# Side-chain swaps in a minibinder against maleylpyruvate isomerase

This site on maleylpyruvate isomerase from Pseudonocardiaceae is made mostly of loops, where prolines and other nonpolar residues lie among charged side chains and exposed backbone. An 85-residue helical minibinder has to cover the greasy patches without leaving the polar groups short of partners.

Target sequence: MTIENAPIEAVFDAHRRLGTVIAGLTDDQVGEPSVLPGWTRGHVLAHIANVTTAMARQAENEGTKVEPYPGGRPARDAAIEADSGRSADEHRAAIDTAVTRLAKAWDGVRDWNAPVTYRDGTLRDTAYAVWREVEIHTFDLDLAPVRWSPEFCDHVVEFLAQRVPDGVRLTLVATDDSREWTLGSGEAVEVRGELNDIARWLAGREPKGTLTGEPPVLNPWL

Starting binder: MTPEQEWQLRQLRQMHRVLRGFGDLKKFTPEQRAEYLKMLAEFEALKKEFEETGKAYKEAEAQFQKTLDFIKENTGYTYASLMGI

Modelled complex:
């Protein structure tokens, strides 16, 4: 990453798109399964609100490392479950509240390179985390077609390059864009497809179109 | 297929990708790998039954969870780590 401002506008654009996707969401639809096995749309919406709040907490405490989720992962998982059954209006309101808090917290940031607990990184890394969370989980709601910008796909490839298995030199060739990447080292494997499908596959989500080649099994997210 | 069955098929494909993500783990003993492959084949059979009849989604979902529990118990790896959640 070059030294630059955090992807603030991209994150708020992503939240605006999420808002459009859930504007007509009904209470019955909240309880229906999402793309993520075992999670309803309500679980996904609760997670989006809660992770946005967790990253706002990182920015609010600039200069002091704090846990993103008080009580750690068990508390995070329990809150998602407890919050998943909200009404559609309650879910929209919770996300609006989280975004408002995030915007205020980010207005106060003095140093985007300030260290944080989240992944032992910087506040800038938490902004990229929110971008990934909102963009990917808007897709997981399975409510409307989602198209990720080329810039978001660049970030996905960069962030998830570590998923390439040991001993594989993976070439990714976008068929609807000029983008191409070569990741890792070892036995050559080529995967071709639309840019959004490549990024979805790297993120562990099903591509809408066909990927050609023999996509390798990917390592876990870090 | 109905819209719900189309959605269920997408879920089964995702579950299959998740389970296959564990298939090359070097952490399994030969006995554990044999058991994992048996569980995966059982899931694949239920997925195929769903593709042919539109039935057995809940059975496939249960087999998915059973297989995830086995993987977690024997390797420590979780579904969350493959999905970034």
């Amino acid at each position: 990453m070059t030294i630059e401002n955090a992807p603030i506008e991209a994150v708020f654009d992503a939240h605006r798109r999420l808002g459009t996707v859930i504007a007509g969401l009904t209470d019955d639809q909240v309880g229906e399964p999402s793309v993520l096995p075992g999670w309803t749309r309500g679980h996904v919406l609760a997670h989006i609100a809660n992770v946005t709040t967790a990253m706002a907490r990182q920015a609010e405490n600039e200069g002091t490392k704090v846990e993103p989720y008080p009580g750690g992962r068990p508390a995070r998982d329990a809150a998602i479950e407890a919050d998943s059954g909200r009404s559609a209006d309650e879910h929209r309101a919770a996300i609006d509240t989280a975004v408002t808090r995030l915007a205020k917290a980010w207005d106060g940031v003095r140093d985007w390179n300030a260290p944080v607990t989240y992944r032992d990184g910087t506040l800038r890394d938490t902004a990229y985390a929110v971008w990934r969370e909102v963009e990917i989980h808007t897709f997981d709601l399975d409510l409307a077609p989602v198209r990720w910008s080329p810039e978001f796909c660049d970030h996905v490839v960069e962030f998830l390059a570590q998923r390439v298995p040991d001993g594989v030199r993976l070439t990714l060739v976008a068929t609807d864009d000029s983008r191409e990447w070569t990741l890792g080292s070892g036995e050559a494997v080529e995967v071709r497809g639309e840019l959004n499908d490549i990024a979805r596959w790297l993120a562990g989500r099903e591509p809408k179109g066909t990927l050609t080649g023999e996509p390798p099994v990917l390592n876990p997210w870090l | 297929m109905t819209p719900e069955q189309e959605w269920q098929l997408r879920q089964l494909r995702q579950m299959h990708r998740v389970l296959r993500g564990f298939g090359d783990l070097k952490k399994f003993t030969p006995e554990q790998r044999a058991e994992y492959l048996k569980m995966l084949a059982e899931f694949e059979a239920l997925k195929k039954e769903f593709e042919e009849t539109g039935k057995a989604y809940k059975e496939a979902e249960a087999q998915f969870q059973k297989t995830l529990d086995f993987i977690k118990e024997n390797t420590g790896y979780t579904y969350a780590s493959l999905m970034g959640i």

All structures and effects on binding here come from computation, not from measurement. Each mutant is built on the best design so far and compared with it.

## R13→Y and Y79→L

Binder R13, in helix 1, has no stable contact with the target, while Y79, in helix 4, rests on target P37 and hydrogen-bonds to its backbone. The double mutant scores below the start. Y13 finds no partner, and L79 only grazes P37. Leucine has neither tyrosine's ring nor its hydroxyl, which probably explains the drop, though the swaps are not tested separately.

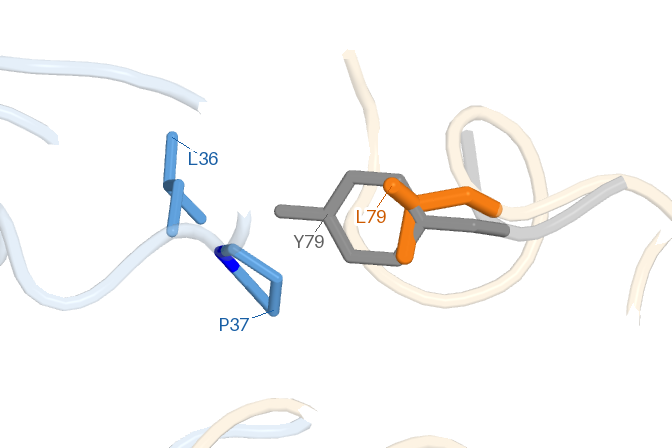
Y79→L beside target L36 and P37, with the old side chain gray, the new one orange and target residues blue. Each close-up shows one of several predicted models, with close polar atoms joined by dashes; the text follows the consensus of the predictions, so the two can differ.

## G84→A

G84, in the binder's C-terminal loop, lightly brushes target W221. With alanine here, the design is predicted to bind far worse, and it cannot be placed reliably on the target. The tail may need a backbone shape or a close approach that only glycine allows.

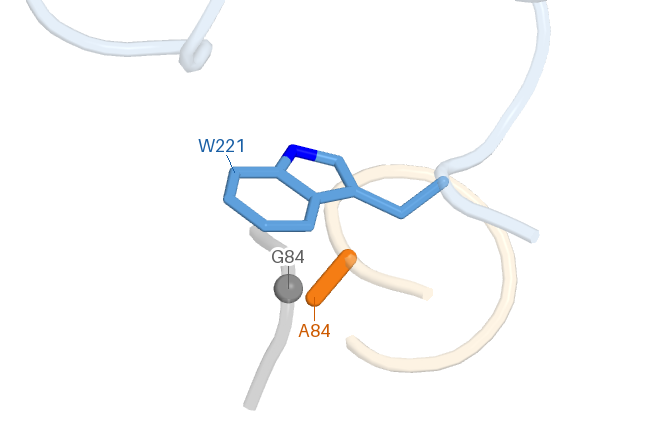
G84→A near target W221, with the mutant laid onto the earlier design's pose.

## Q14→M and A80→I

In helix 1, Q14 lies against target P37 and hydrogen-bonds to the backbone of G204. In helix 4, A80 just reaches target R73. This mutant is superior by the score, and both swaps are kept.

M14 gives up the hydrogen bond and packs against target P37 and R205, while I80 skims R73, R76 and D77. Among other shifts, the salt bridge to target E206 passes from binder R17 to R13, and binder L25 meets target P220. Added nonpolar packing is a plausible cause, but neither swap can take sole credit.

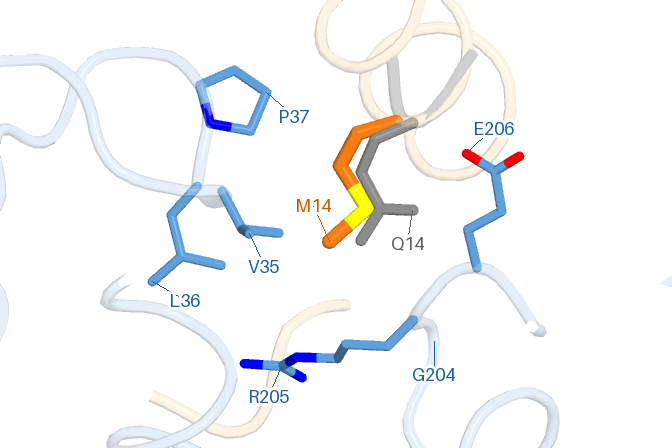
Q14→M among target V35, L36, P37, G204, R205 and E206.

## D24→L

Binder D24, further along helix 1, holds on to nothing in the target. Leucine is predicted to bind better and joins the best design so far. L24 lies across target V217, L218 and N219, although binder M14 loses touch with target R205. An idle charge seems to have been traded for useful hydrophobic coverage.

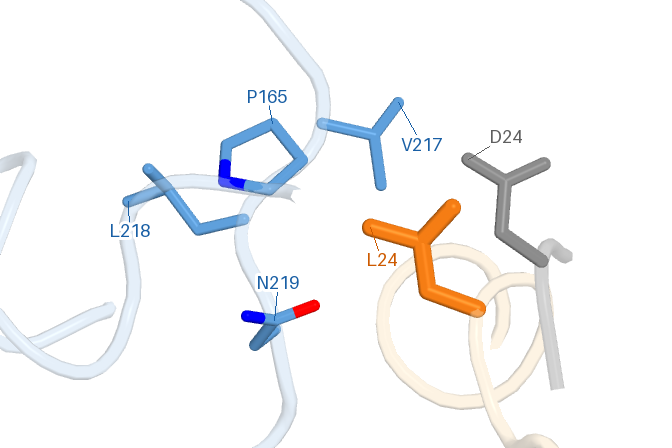
D24→L with target P165, V217, L218 and N219.

## R17→H

R17 reaches from helix 1 to target G204 and E206. The histidine mutant scores below the best design so far. H17 keeps no lasting contact, probably because it is shorter than arginine and mostly uncharged, a poor match for the acidic E206.

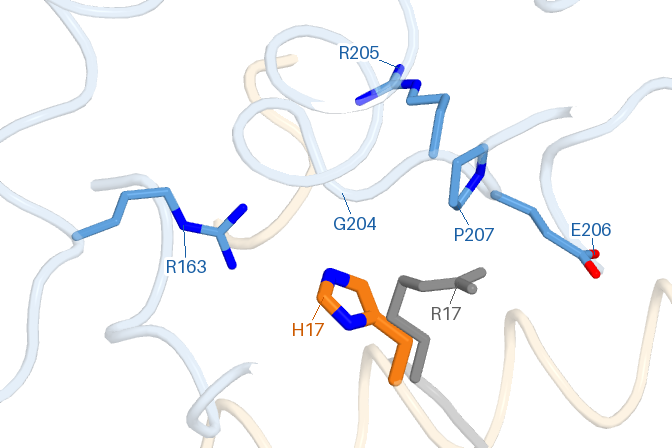
R17→H with target R163 and the G204–P207 stretch.

## L25→I and Y77→S

Both positions are in binder loops, L25 against target P220 and Y77 against target L222. The score is about level, so neither swap is adopted. I25 still meets P220, while the small S77 hardly reaches L222. The binder shifts and forms new polar contacts with target V35, R73 and E206, which may offset the lost packing.

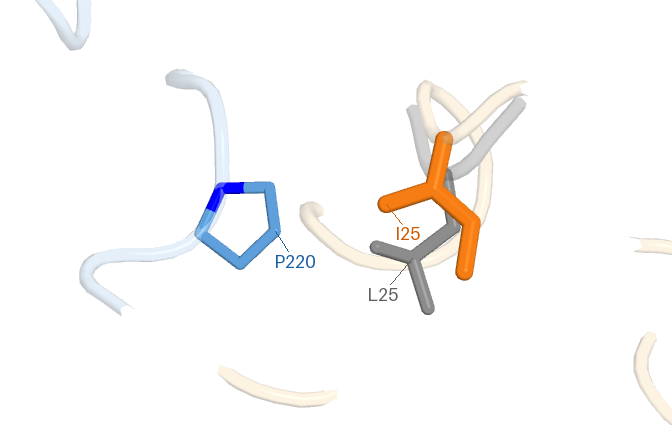
L25→I next to target P220.

## I80→W

In the best design so far, I80 of helix 4 leans on target W39. Tryptophan proves inferior by the score. W80 also meets W39, and binder I85 gains a backbone hydrogen bond to target R73, but helix 1 loses contacts with target V35, E206 and L218. Accommodating the large ring may disturb the fit elsewhere.

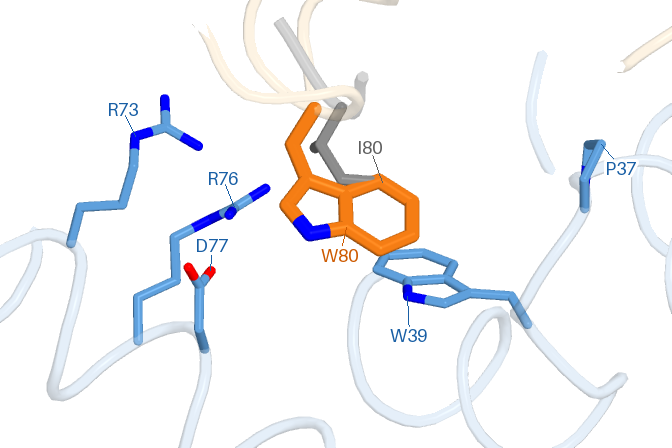
I80→W with target P37, W39, R73, R76 and D77.

## M14→I

Binder M14 now lies against target V35 and P37. The swap to isoleucine is predicted to bind worse. I14 retains only P37, and binder Y79 loses target L36. A shorter side chain that branches near the backbone probably cannot follow this surface as methionine does.

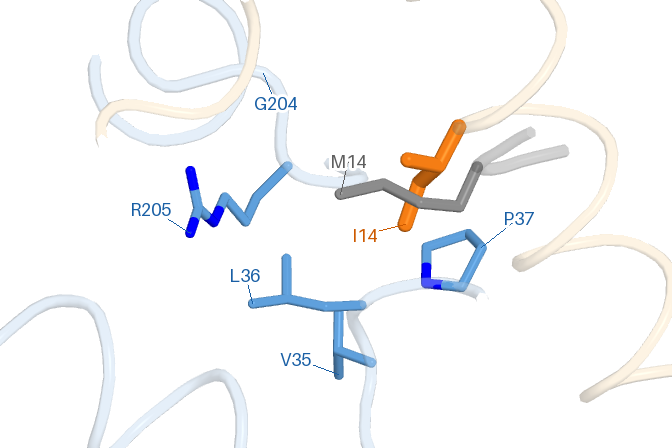
M14→I with target V35, L36, P37, G204 and R205.

## Q11→L

Q11, in helix 1, hydrogen-bonds to the backbone of target S34. Leucine scores below glutamine here. L11 covers target V35 and P37 and binder W7 gains contacts, but the hydrogen bond is gone, and binder F64 and Y79 each lose some packing. The new contacts apparently do not make up for these losses.

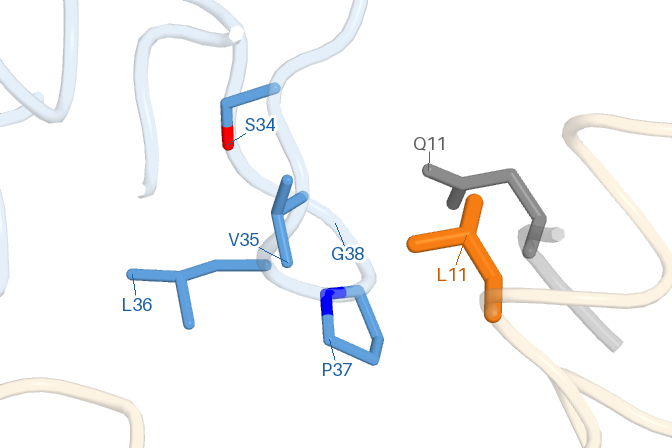
Q11→L along the target's S34–G38 loop.

## M14→Y

This swap puts an aromatic ring where binder M14 touches target V35 and P37. The result is far inferior by the score. Y14 reaches V35, L36, P37 and R205, yet its neighbors rearrange: binder Q11 moves its hydrogen bond from target S34 to V35, R17 leaves target G204, and Y79 leaves target L36. The rigid ring may be too bulky for the space between the two target loops.

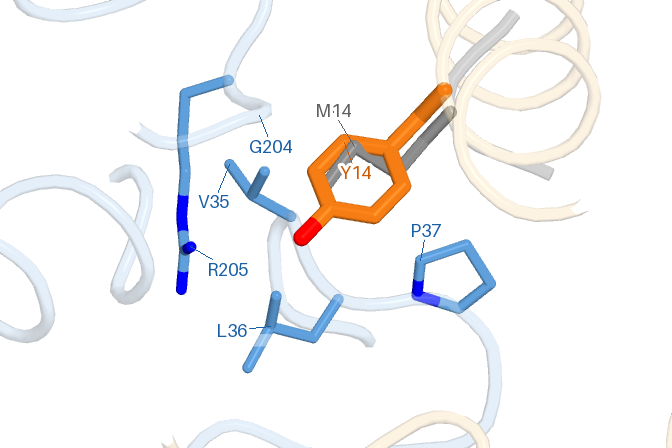
M14→Y with target V35, L36, P37, G204 and R205.

## G21→S

G21, in helix 1, makes only glancing contact with target V217, L218 and P220. The serine mutant scores above the best design so far and replaces it. S21 hydrogen-bonds to target R163 and the L218 backbone, while binder R17 gains a hydrogen bond to the target G204 backbone and a salt bridge with E206. A small hydroxyl seems able to satisfy polar groups here without crowding them.

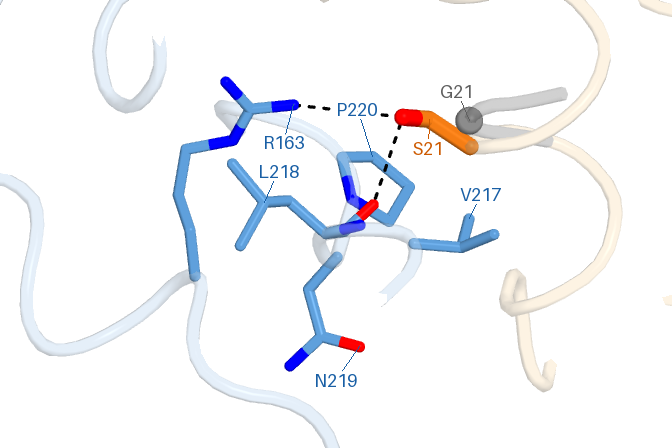
G21→S with target R163 and V217–P220.

## M14→L

With S21 in place, binder M14 rests on target P37. Leucine is predicted to bind worse. L14 keeps that contact, but binder Q11 loses its hydrogen bond to target S34. Together with the isoleucine and tyrosine mutants, this suggests that methionine's slender, flexible shape matters as well as its hydrophobicity.

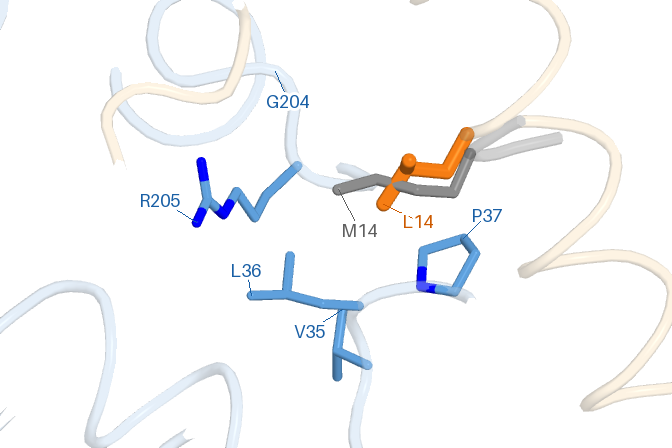
M14→L with target V35, L36, P37, G204 and R205.

## F22→A and I80→E

F22, in helix 1, has no regular partner on the target, and I80 sits against target W39. The pair is superior by the score, and both swaps carry forward.

A22 only brushes target P220, and E80 lies near target D77, where the like charges should repel. Binder L82 gains a backbone hydrogen bond with target W221, while M83 loses one to target R205. These contacts do not explain the gain, and either swap could be responsible.

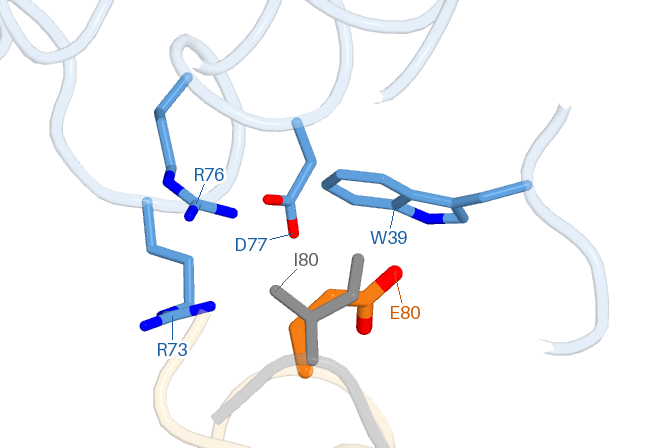
I80→E with target W39, R73, R76 and D77.

## Q11→F and L82→K

Binder Q11 bonds to the target S34 backbone and touches P37. L82, in helix 4, covers target P220 and pairs backbone to backbone with W221. The mutant scores far below the best design so far, and no trustworthy model of its complex emerges. Phenylalanine removes a hydrogen-bonding group and lysine puts a charge on a nonpolar patch, so either or both may be at fault.

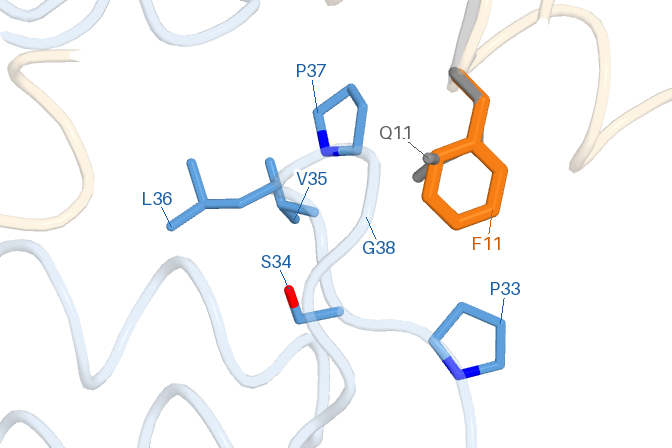
Q11→F by target P33–G38, with the mutant laid onto the earlier design's pose.

## R17→Y and R20→A

In helix 1, R17 hydrogen-bonds to the backbone of target G204 and forms a salt bridge with E206, while R20 lies on target V217. The mutant is predicted to bind far worse. Y17 packs against target R205, E206 and P207 without either polar link. A20 has no stable contact, and binder L24 comes away from target V217–N219. Losses on both target loops probably contribute, though each swap's share is unknown.

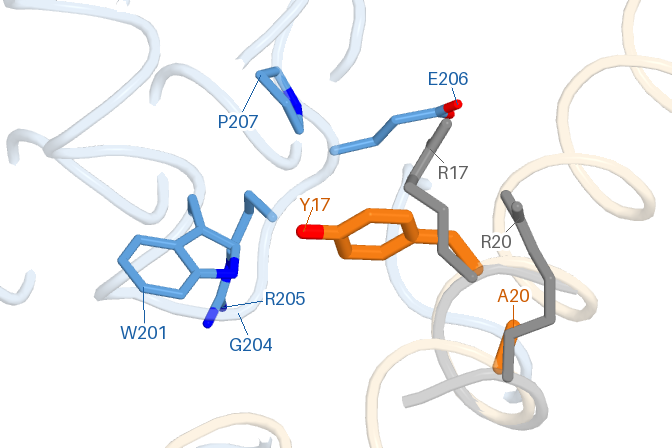
R17→Y and R20→A near target W201 and G204–P207, with the old binder laid onto the new pose.

## The design with Q14→M, G21→S, F22→A, D24→L and A80→E

The best design overall comes from the F22→A and I80→E mutant. It scores far above the start, and its interface is modelled with confidence.

Final binder: MTPEQEWQLRQLRMMHRVLRSAGLLKKFTPEQRAEYLKMLAEFEALKKEFEETGKAYKEAEAQFQKTLDFIKENTGYTYESLMGI

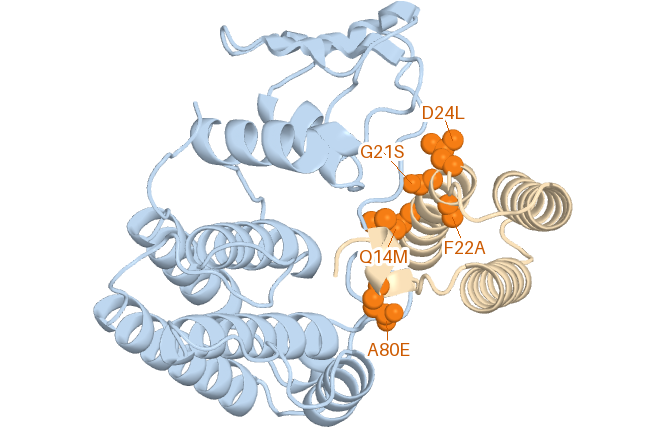
The whole final complex, with the target pale blue, the binder pale orange and side chains that differ from the start as orange spheres.

## What this target wants

Around target P37, the predictions favor nonpolar cover combined with hydrogen bonds to the target backbone. Binder Q11 and Y79 supply both, while M14 and M15 add packing, with unbranched methionine the preferred residue tried at position 14. At target G204 and E206, they favor a long, positive R17, accompanied by R13.

Along target V217–L222, they favor a small hydroxyl at binder position 21 and leucine at 24. Binder L25 and L82 cover target P220, and S81 and L82 pair with the target backbone.

The predictions argue against branched or aromatic residues at binder position 14, leucine at 11, histidine at 17, tryptophan at 80 and even the added methyl of alanine at 84. Extra contacts alone are a poor guide, since they can come at the expense of neighboring hydrogen bonds and packing.